A glycine near the end of a helix was the most distinctive residue of this site on the probable GTP-binding protein EngB from Synergistaceae. With no side chain in the way, all three CDR loops of the starting nanobody lay against it. The structures and binding changes described here were computed predictions, not experimental observations.

Target sequence: MLWRAQLIACAYRYDQVPPHHLPEVVMVGRSNVGKSSLINAMIGQRLAKVSKTPGKTRSVNFFEVQGDPPFVLVDLPGYGFAARSGGELELWRRLIERYFRSSRVSLVLQLVDFRHGFLKNDRQMEEYLAGLQIPVGVVFTKLDKVSGSRRKSALDAYVKEGFRCSIGPFLVSSETKEGLGDLKSGLSLWLKEGSVPREGL

Starting nanobody: QVQLQESGGGLVQAGGSLRLSCAASGITFGDSVIAWYRQTPGKQRERIAIIFLNDKINYVDSVKGRFTISRDDAKNTMYLQMNSLIPEDTAVYYCNLDERRLFDINKFWGRGTQVTVSS

Folding the sequences together gives this model.
């Protein structure tokens, strides 16, 4: 499955969020979870890092993806990044909150580092999205950093702790490309079936 | 300072109805998930009805079709209409409000109101 994409907007304010008629799939995660690398691996291009202009406030980036079916991939700034003034953090929070309340979102892909599982910020994001009833696919990243012999026991422990998950979970490595095929196929199936949530995560 | 106050509880015969109200002050419902919980002695509080931020409503199976949660944002009040009551519905009923800010979720509880359903 070969996907091509193009950047169609960078939004720093809600009035810059682009109009379109495609479903939106949003990627969230901690700043160092490997989100930009996963985006680039999924699309076979180096587009995600173009949005990181020096000296600029971080933006919400919109990529039109030629998937099957087509969709818009929405790249949110990582949460838990370096301290900002209270005013800067509040402006960022308001943008993201207004975006999520806009009813545009078909699915959130919540990226979680497989080495650590859900940390405090991940649980806070999970709880926020549950309050909006937005469907979530969990993507465990950096699979290559966990030995093959430990992967099942780690996954079983995370599943026992529980997490909200409408599709997946997916285990991926952008470095080795392991798991990307399953992630892309799961996403295509979700988009074709009109976003029917899977019960009982 | 946020305050939630339940009213409308009391004693009712099986098959009867009650309407619980929960008035809020110090907060608006617009950014909040609202819910009703109940608790019998010696048991944990159980969420029985919820309105999410997208206005989707869920009920636990034991009250589906009998109970209705609603809200009136102009009055800053949430409601629980309870019909076809059975003795197993006897509990203290609590309203709950979760103010949902990204990375800043605050949960508020009312003091509770007793509902007693006689057989």
């Amino acid at each position: 499955m070969l996907w091509r994409a193009q950047l169609i907007a960078c939004a720093y304010r809600y009035d810059q969020v682009p109009p379109h008629h495609l479903p939106e799939v949003v990627m969230v995660g901690r700043s160092n979870v490997g989100k930009s690398s996963l985006i680039n691996a999924m699309i076979g291009q180096r587009l995600a890092k173009v949005s990181k202009t020096p000296g600029k406030t971080r933006s919400v980036n919109f990529f039109e993806v030629q998937g099957d079916p087509p969709f818009v991939l929405v790249d949110l700034p990582g949460y838990g990044f370096a301290a900002r003034s209270g005013g800067e953090l509040e402006l960022w929070r308001r943008l993201i909150e207004r975006y999520f309340r806009s009813s545009r979102v078909s699915l959130v892909l919540q990226l979680v580092d497989f080495r650590h599982g859900f940390l405090k910020n991940d649980r806070q994001m999970e709880e926020y999205l549950a309050g909006l009833q937005i469907p979530v696919g969990v993507v465990f990243t950096k699979l290559d950093k966990v030995s093959g012999s430990r992967r099942k026991s780690a996954l079983d422990a995370y599943v026992k702790e529980g997490f909200r998950c409408s599709i997946g979970p997916f285990l991926v490595s952008s470095e080795t490309k392991e798991g990307l095929g399953d992630l892309k196929s799961g996403l295509s199936l979700w988009l074709k079936e009109g976003s029917v949530p899977r019960e009982g995560l | 300072q946020v305050q939630l106050q339940e009213s409308g509880g009391g004693l009712v015969q099986a098959g009867g109805s009650l309407r619980l109200s929960c008035a809020a002050s110090g907060i608006t419902f617009g950014d909040s998930v609202i819910a009703w919980y109940r608790q019998t002695p010696g048991k944990q509080r159980e969420r029985i009805a919820i309105i999410f931020l997208n206005d989707k409503i869920n009920y636990v199976d034991s009250v589906k079709g009998r109970f209705t949660i609603s809200r009136d944002d102009a009055k800053n009040t949430m409601y629980l209409q309870m019909n076809s009551l059975i003795p197993e519905d006897t509990a203290v009923y609590y309203c709950n409000l979760d103010e949902r800010r990204l990375f800043d979720i605050n949960k508020f509880w009312g003091r509770g109101t007793q509902v007693t359903v006689s057989s």

Numbering runs sequentially along each chain rather than following an antibody scheme. The binder's CDR1 reached target Arg101, CDR2 ran along target Gly131 to Gln133, and CDR3 lay against the helices carrying target Trp92 and Tyr128. Each variant was made from the parent sequence, meaning the best design up to that point.

## Variant 1: K56Q

Binder Lys56, in CDR2, only grazed target Gln133. The K56Q variant looked like a better binder than the parent sequence in the predictions, and was carried forward. Gln56 packed against Gln133, suggesting that a neutral amide suited this polar edge. A close approach of like charges, binder Asp98 and target Glu127, also disappeared.

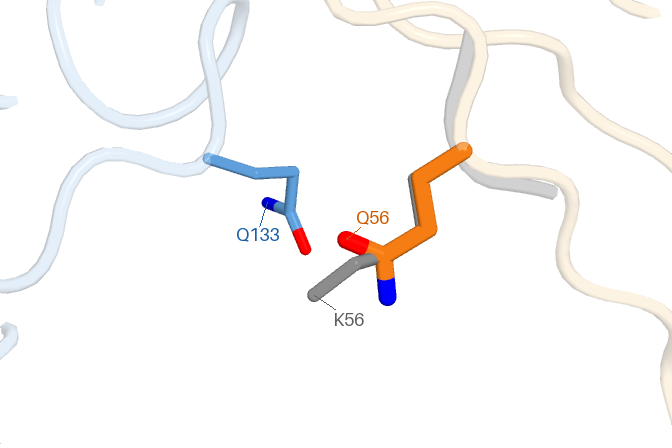
K56Q beside target Gln133, with the old side chain gray, the new one orange and the target blue. These views use one predicted model apiece and draw its polar contacts as dashes; the discussion ignores those that don't recur across predictions.

## Variant 2: V33T and L53V

Binder Val33, in CDR1, rested on target Gly131, while Leu53, in CDR2, packed against Gly131 and Leu132 and shared a backbone hydrogen bond with the glycine. With V33T and L53V, the modelled interaction was greatly weakened. No reliable pose emerged. Added polarity or a shorter side chain may have spoiled the fit over the glycine.

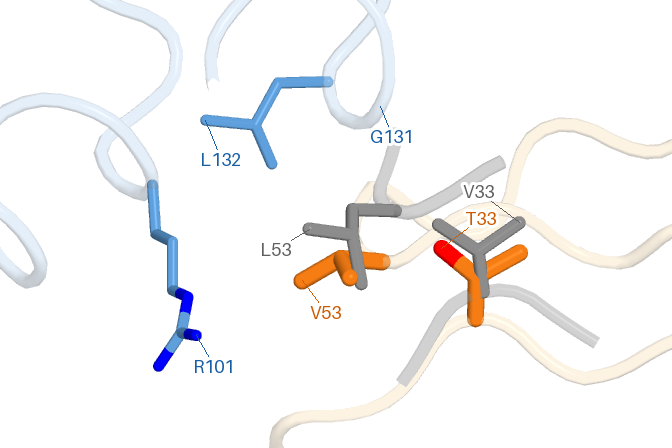
L53V and V33T with target Arg101, Gly131 and Leu132.

## Variant 3: N54H and R101Y

Binder Asn54, in CDR2, touched target Leu132 and hydrogen-bonded to its backbone. Binder Arg101, in CDR3, formed salt bridges with target Glu90 and Glu97, close to the like charges of Arg93 and Arg94. The variant carrying N54H and R101Y was predicted to bind far worse. Its placement was uncertain, and either mutation could have removed a useful polar contact.

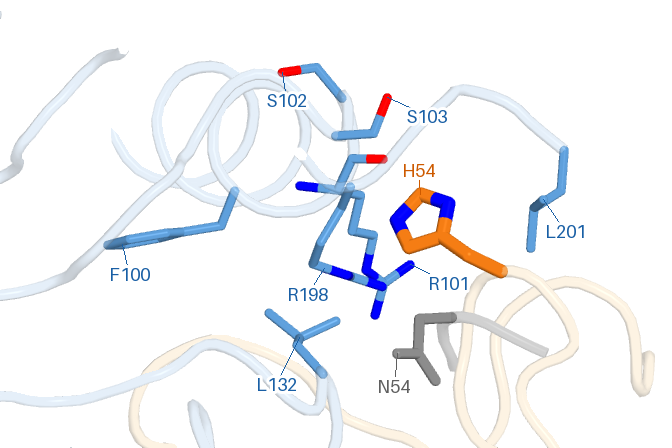
N54H with target residues including Phe100, Arg101 and Leu132.

## Variant 4: N54H

N54H now came alone, again replacing the amide bonded to the backbone of target Leu132. The expected effect on affinity was severely detrimental, with no dependable pose. This mutation was therefore sufficient for a large loss, probably because a bulkier ring could not reproduce asparagine's hydrogen-bond geometry.

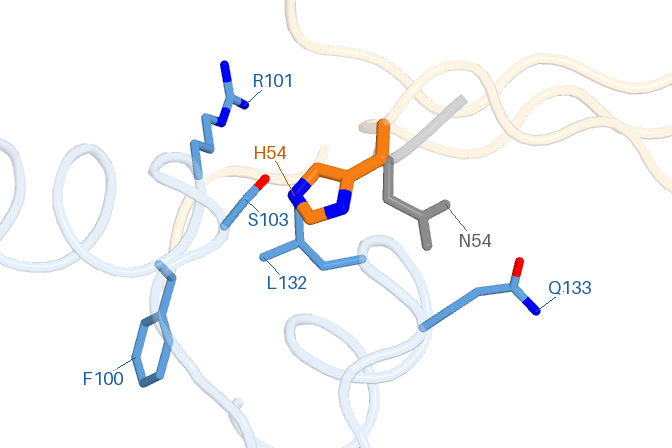
N54H with target Phe100, Arg101, Ser103, Leu132 and Gln133.

## Variant 5: F52Y and K107R

Binder Phe52, in CDR2, lay against target Gly131 and Gln133, and Lys107, in CDR3, formed a salt bridge with target Glu127. For F52Y with K107R, the computed verdict was essentially unchanged binding, so the parent sequence stayed. Both new residues kept the old contacts, consistent with retaining an aromatic ring and a positive charge.

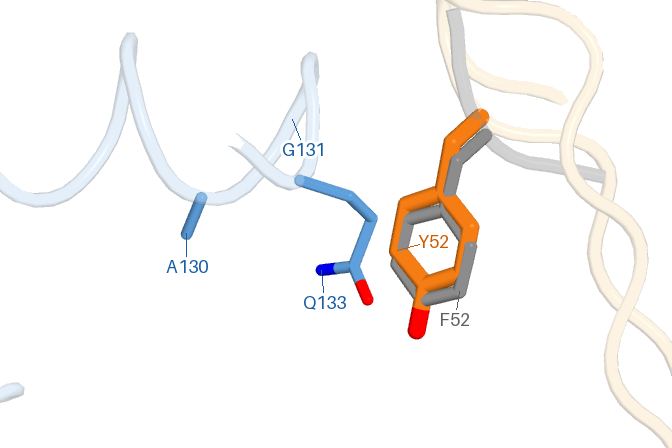
F52Y with target Ala130, Gly131 and Gln133.

## Variant 6: R100F and L102K

In CDR3, binder Arg100 engaged both the charge and backbone of target Glu127 and leaned on Tyr128 and Gly131. Binder Leu102 nestled among target Trp92, Ile96, Glu97, Met125 and Tyr128, its backbone hydrogen-bonding to Arg93 and Glu97. As far as predicted binding went, R100F with L102K was highly detrimental. No clear pose was found. Burying a charge was a plausible cause, although a salt bridge was sacrificed too.

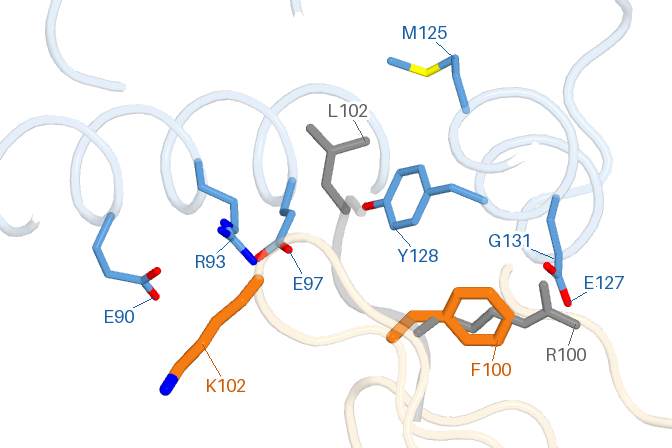
R100F and L102K laid onto the earlier pose, near target Glu97, Met125, Glu127 and Tyr128.

## Variant 7: V33H and L102R

V33H enlarged the binder residue resting on target Gly131, and L102R replaced the leucine between the target helices. The variant looked like a much worse binder in the predictions and could not be placed reliably. Histidine may have crowded the glycine, and arginine probably suited the leucine's largely nonpolar pocket poorly.

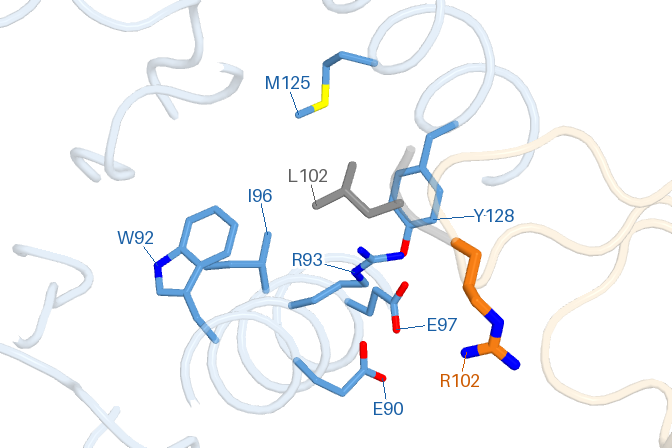
L102R laid onto the earlier pose, near target Trp92, Ile96, Met125 and Tyr128.

## Variant 8: G30D and F52Y

Binder Gly30, in CDR1, hydrogen-bonded through its backbone to target Arg101, while Phe52 touched target Gly131 and Gln133. With G30D and F52Y, the modelled interaction was preserved, and the parent sequence was retained. Tyr52 kept the ring's contacts, but Asp30 found no steady partner, suggesting that the backbone bond was dispensable.

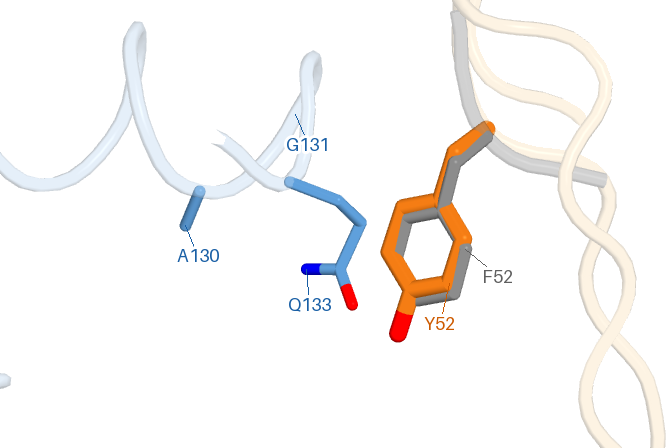
F52Y beside target Ala130, Gly131 and Gln133.

## Variant 9: L102D

L102D changed only the binder leucine seated against target Trp92, Ile96, Glu97, Met125 and Tyr128. The variant was predicted to bind far worse, and no trustworthy pose emerged. Aspartate presumably gave up hydrophobic packing while bringing a poorly solvated negative charge near Glu97.

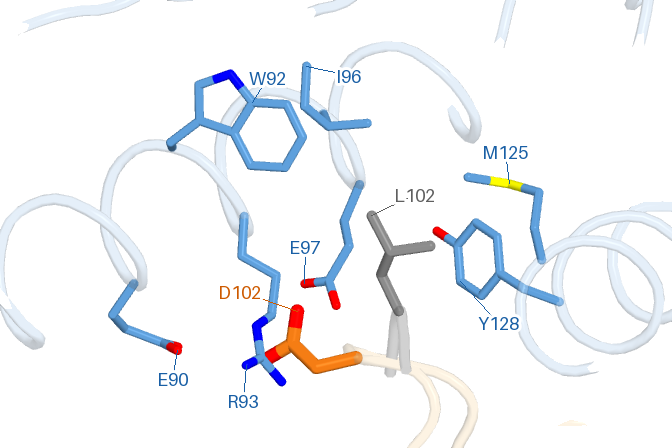
L102D laid onto the earlier pose, near target Trp92, Ile96, Glu97 and Tyr128.

## Variant 10: F103I and I105G

In CDR3, binder Phe103 contacted target Tyr79, Asn121, Gln124 and Met125, and Ile105 rested against target Glu127. The expected effect of F103I with I105G on affinity was strongly detrimental. The pose was unresolved. Both mutations removed packing surface, and glycine may also have loosened the loop, but their shares could not be separated.

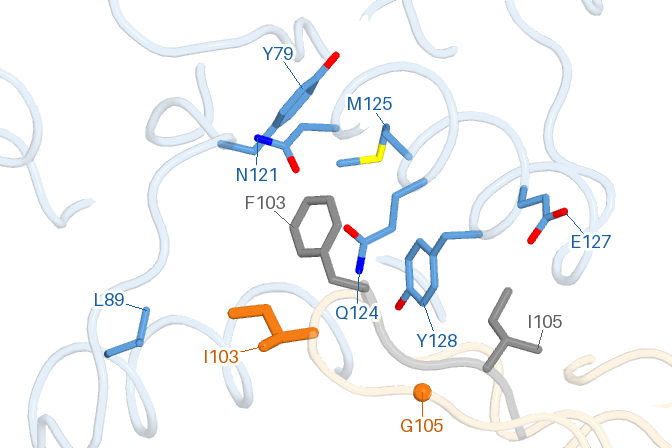
F103I and I105G with target residues including Tyr79, Gln124, Met125 and Glu127.

## Variant 11: L102H and I105A

L102H replaced the binder leucine beside target Trp92, and I105A trimmed the side chain touching target Glu127. The computed verdict was binding far below that of the parent sequence, without a credible pose. A polar ring in the pocket, reduced packing beside it, or both could have been responsible.

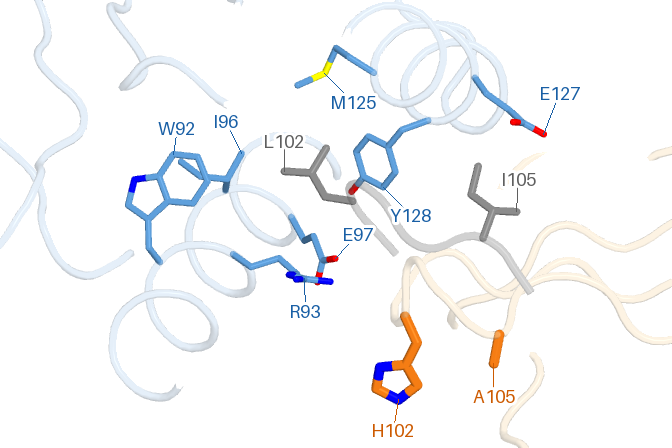
L102H and I105A laid onto the earlier pose, near target Trp92, Ile96, Glu127 and Tyr128.

## Variant 12: F52L and L102Y

F52L removed the binder ring over target Gly131 and Gln133, while L102Y introduced a ring where leucine had met target Ile96 and Met125. For predicted binding, the pair was very detrimental, and the new contacts remained uncertain. Tyrosine may have been too large for the pocket, though losing Phe52 could also have mattered.

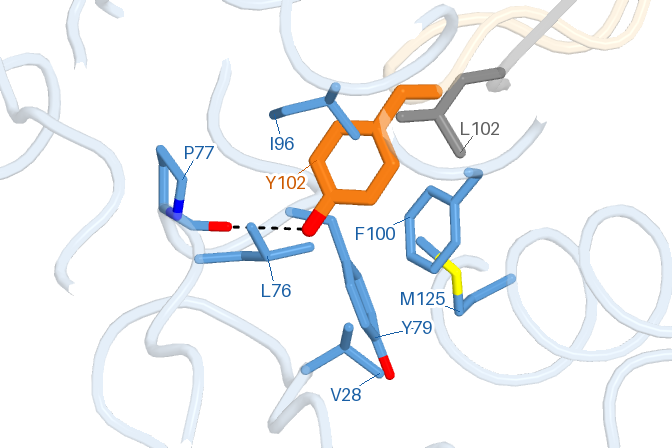
L102Y with target residues including Tyr79, Ile96, Phe100 and Met125.

## Variant 13: N58K and R100Y

Binder Asn58, in CDR2, had no consistent target contact, whereas Arg100 paired with target Glu127 and touched Tyr128 and Gly131. With N58K and R100Y, the variant looked like a better binder in the predictions and became the parent sequence.

Lys58 hydrogen-bonded to target Gln133. Tyr100 lost the salt bridge but kept the bond to the Glu127 backbone, packing against Glu127, Tyr128 and Gly131. Binder Phe103 also gained a backbone hydrogen bond to target Gln124, and binder Ile105 reached target Tyr128. Lysine's longer reach or a better-seated CDR3 could have explained the gain.

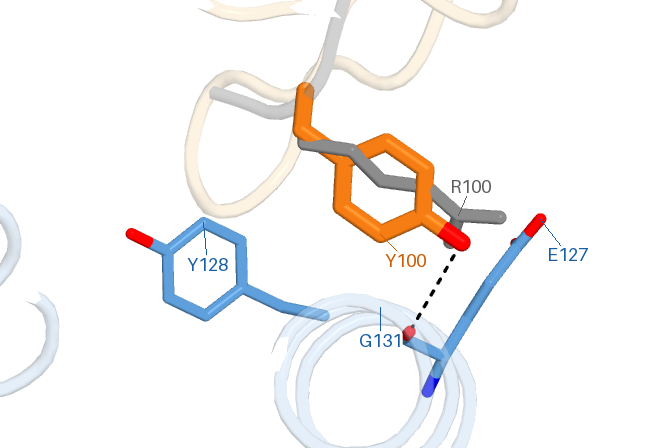
R100Y with target Glu127, Tyr128 and Gly131.

## Variant 14: L53M and N54D

Binder Leu53 touched target Arg101, Gly131 and Leu132 and bonded to the glycine's backbone, while Asn54 bonded to that of Leu132. With L53M and N54D, the modelled interaction was sharply weakened, leaving no convincing pose. Aspartate lacks asparagine's side-chain hydrogen-bond donor, a plausible explanation, although methionine may also have fitted poorly.

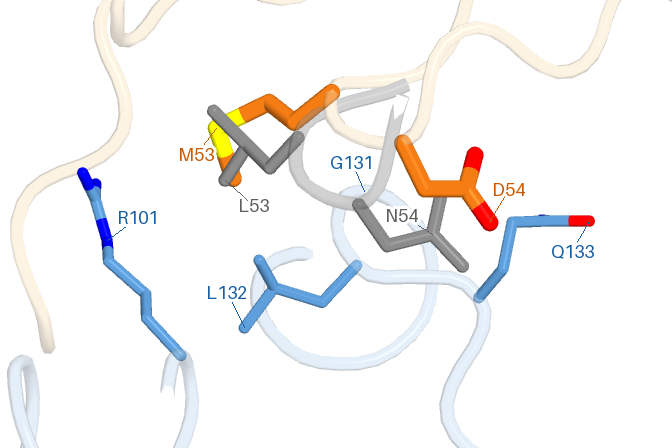
L53M and N54D with target Arg101, Gly131, Leu132 and Gln133.

## Variant 15: F52Y and Y100M

Binder Phe52 still lay on target Gly131 and Gln133, and Tyr100 spanned target Glu127, Tyr128 and Gly131. The variant with F52Y and Y100M was predicted to bind better, and both mutations were carried forward. Tyr52 kept the same partners, while Met100 touched only Tyr128 and lost the bond to the Glu127 backbone. The earlier neutral pairs containing F52Y hinted at methionine as the cause without isolating it. The contacts did not explain the gain.

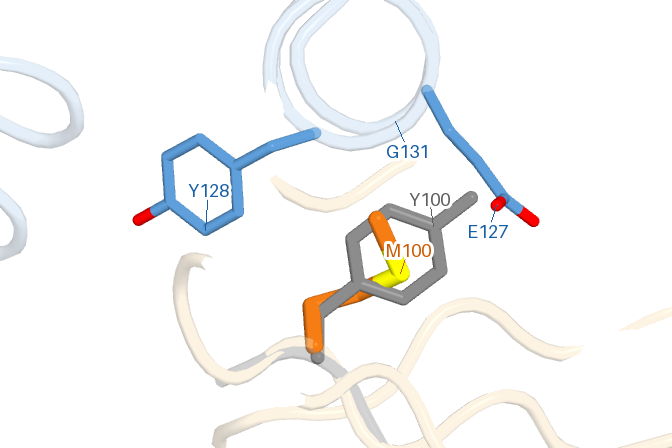
Y100M with target Glu127, Tyr128 and Gly131.

## Variant 16: F29V and Q56K

Binder Phe29, in CDR1, had no lasting target contact, and Gln56 now only brushed target Gln133. No appreciable effect on affinity was predicted for F29V with Q56K, and neither was kept. Val29 remained unengaged, while Lys56 packed against Gln133. Glutamine's earlier advantage may therefore have depended on the surrounding sequence.

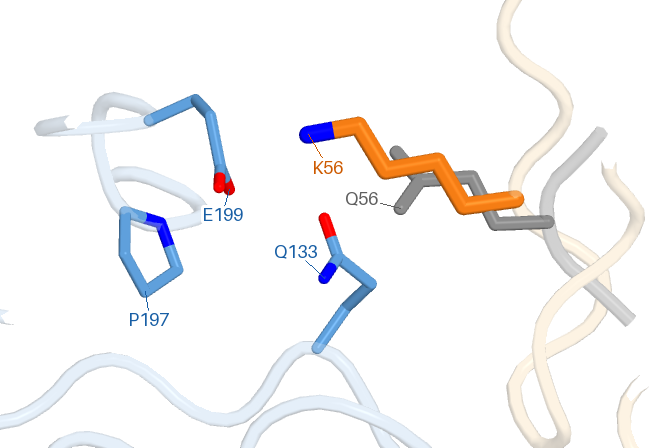
Q56K with target Gln133, Pro197 and Glu199.

## Variant 17: D31N and Q56K

Binder Asp31, in CDR1, formed a salt bridge with target Arg101, and Gln56 skimmed target Gln133. For D31N with Q56K, computed binding was about unchanged, and the parent sequence stood. Asn31 hydrogen-bonded to Arg101, and Lys56 touched target Gln133 and Glu199. These contacts may have made up for the lost charge pair.

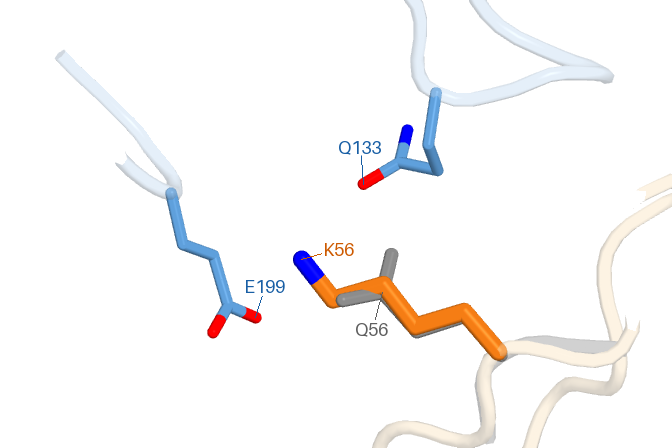
Q56K with target Gln133 and Glu199.

## Variant 18: L53F and R101Y

Binder Leu53 sat against target Gly131 and Leu132, and binder Arg101 paired with target Glu90 near Arg93. As far as predicted binding went, L53F with R101Y was highly detrimental, and no reliable pose emerged. Phenylalanine may have disturbed the backbone pairing with Gly131, while tyrosine could not supply the salt bridge.

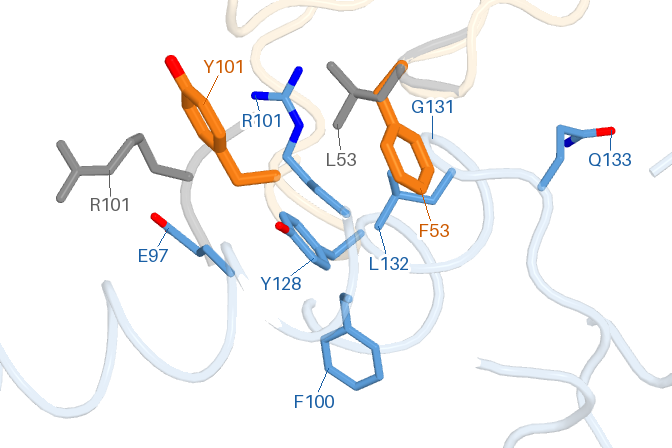
L53F and R101Y laid onto the earlier pose, near target Glu97, Arg101, Gly131 and Leu132.

## The resulting design

The best design was variant 15, which differed from the start by F52Y, K56Q, N58K and R100M. It was predicted to bind far better than the starting nanobody, with a confidently modelled interface, although binder Asp98 again lay near target Glu127.

Final sequence: QVQLQESGGGLVQAGGSLRLSCAASGITFGDSVIAWYRQTPGKQRERIAIIYLNDQIKYVDSVKGRFTISRDDAKNTMYLQMNSLIPEDTAVYYCNLDEMRLFDINKFWGRGTQVTVSS

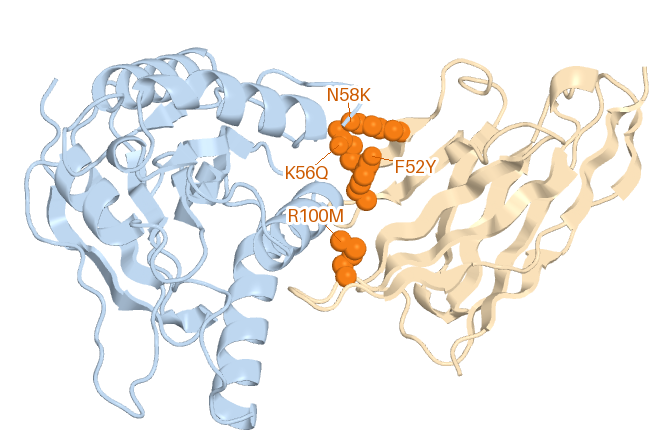
The whole final complex, with the target pale blue, the binder pale orange and the side chains that differ from the start as orange spheres.

## What this target wanted

The predictions favored a hydrophobic CDR3 tip, with binder Leu102 among target Trp92, Ile96, Met125 and Tyr128, supported by binder Phe103 and Ile105. Every variant with a charged or aromatic residue at binder position 102 fared far worse, although only aspartate was tested alone. Shrinking positions 103 and 105 together was also costly.

Along target Gly131 to Gln133, they favored keeping binder Val33, Leu53, Asn54 and an aromatic ring at 52. The evidence was clearest for Asn54, whose small amide bonded to the target backbone, since losses involving the others came from paired mutations. Gains accompanied glutamine at binder position 56, lysine at 58 and an uncharged packing residue at 100, with methionine in the best design.

Elsewhere on the binder, the predictions tolerated asparagine at 31 and arginine at 107, while the need for Arg101 remained unsettled. Above all, they favored keeping charge out of the leucine pocket and preserving the close fit of CDR2 against the target backbone.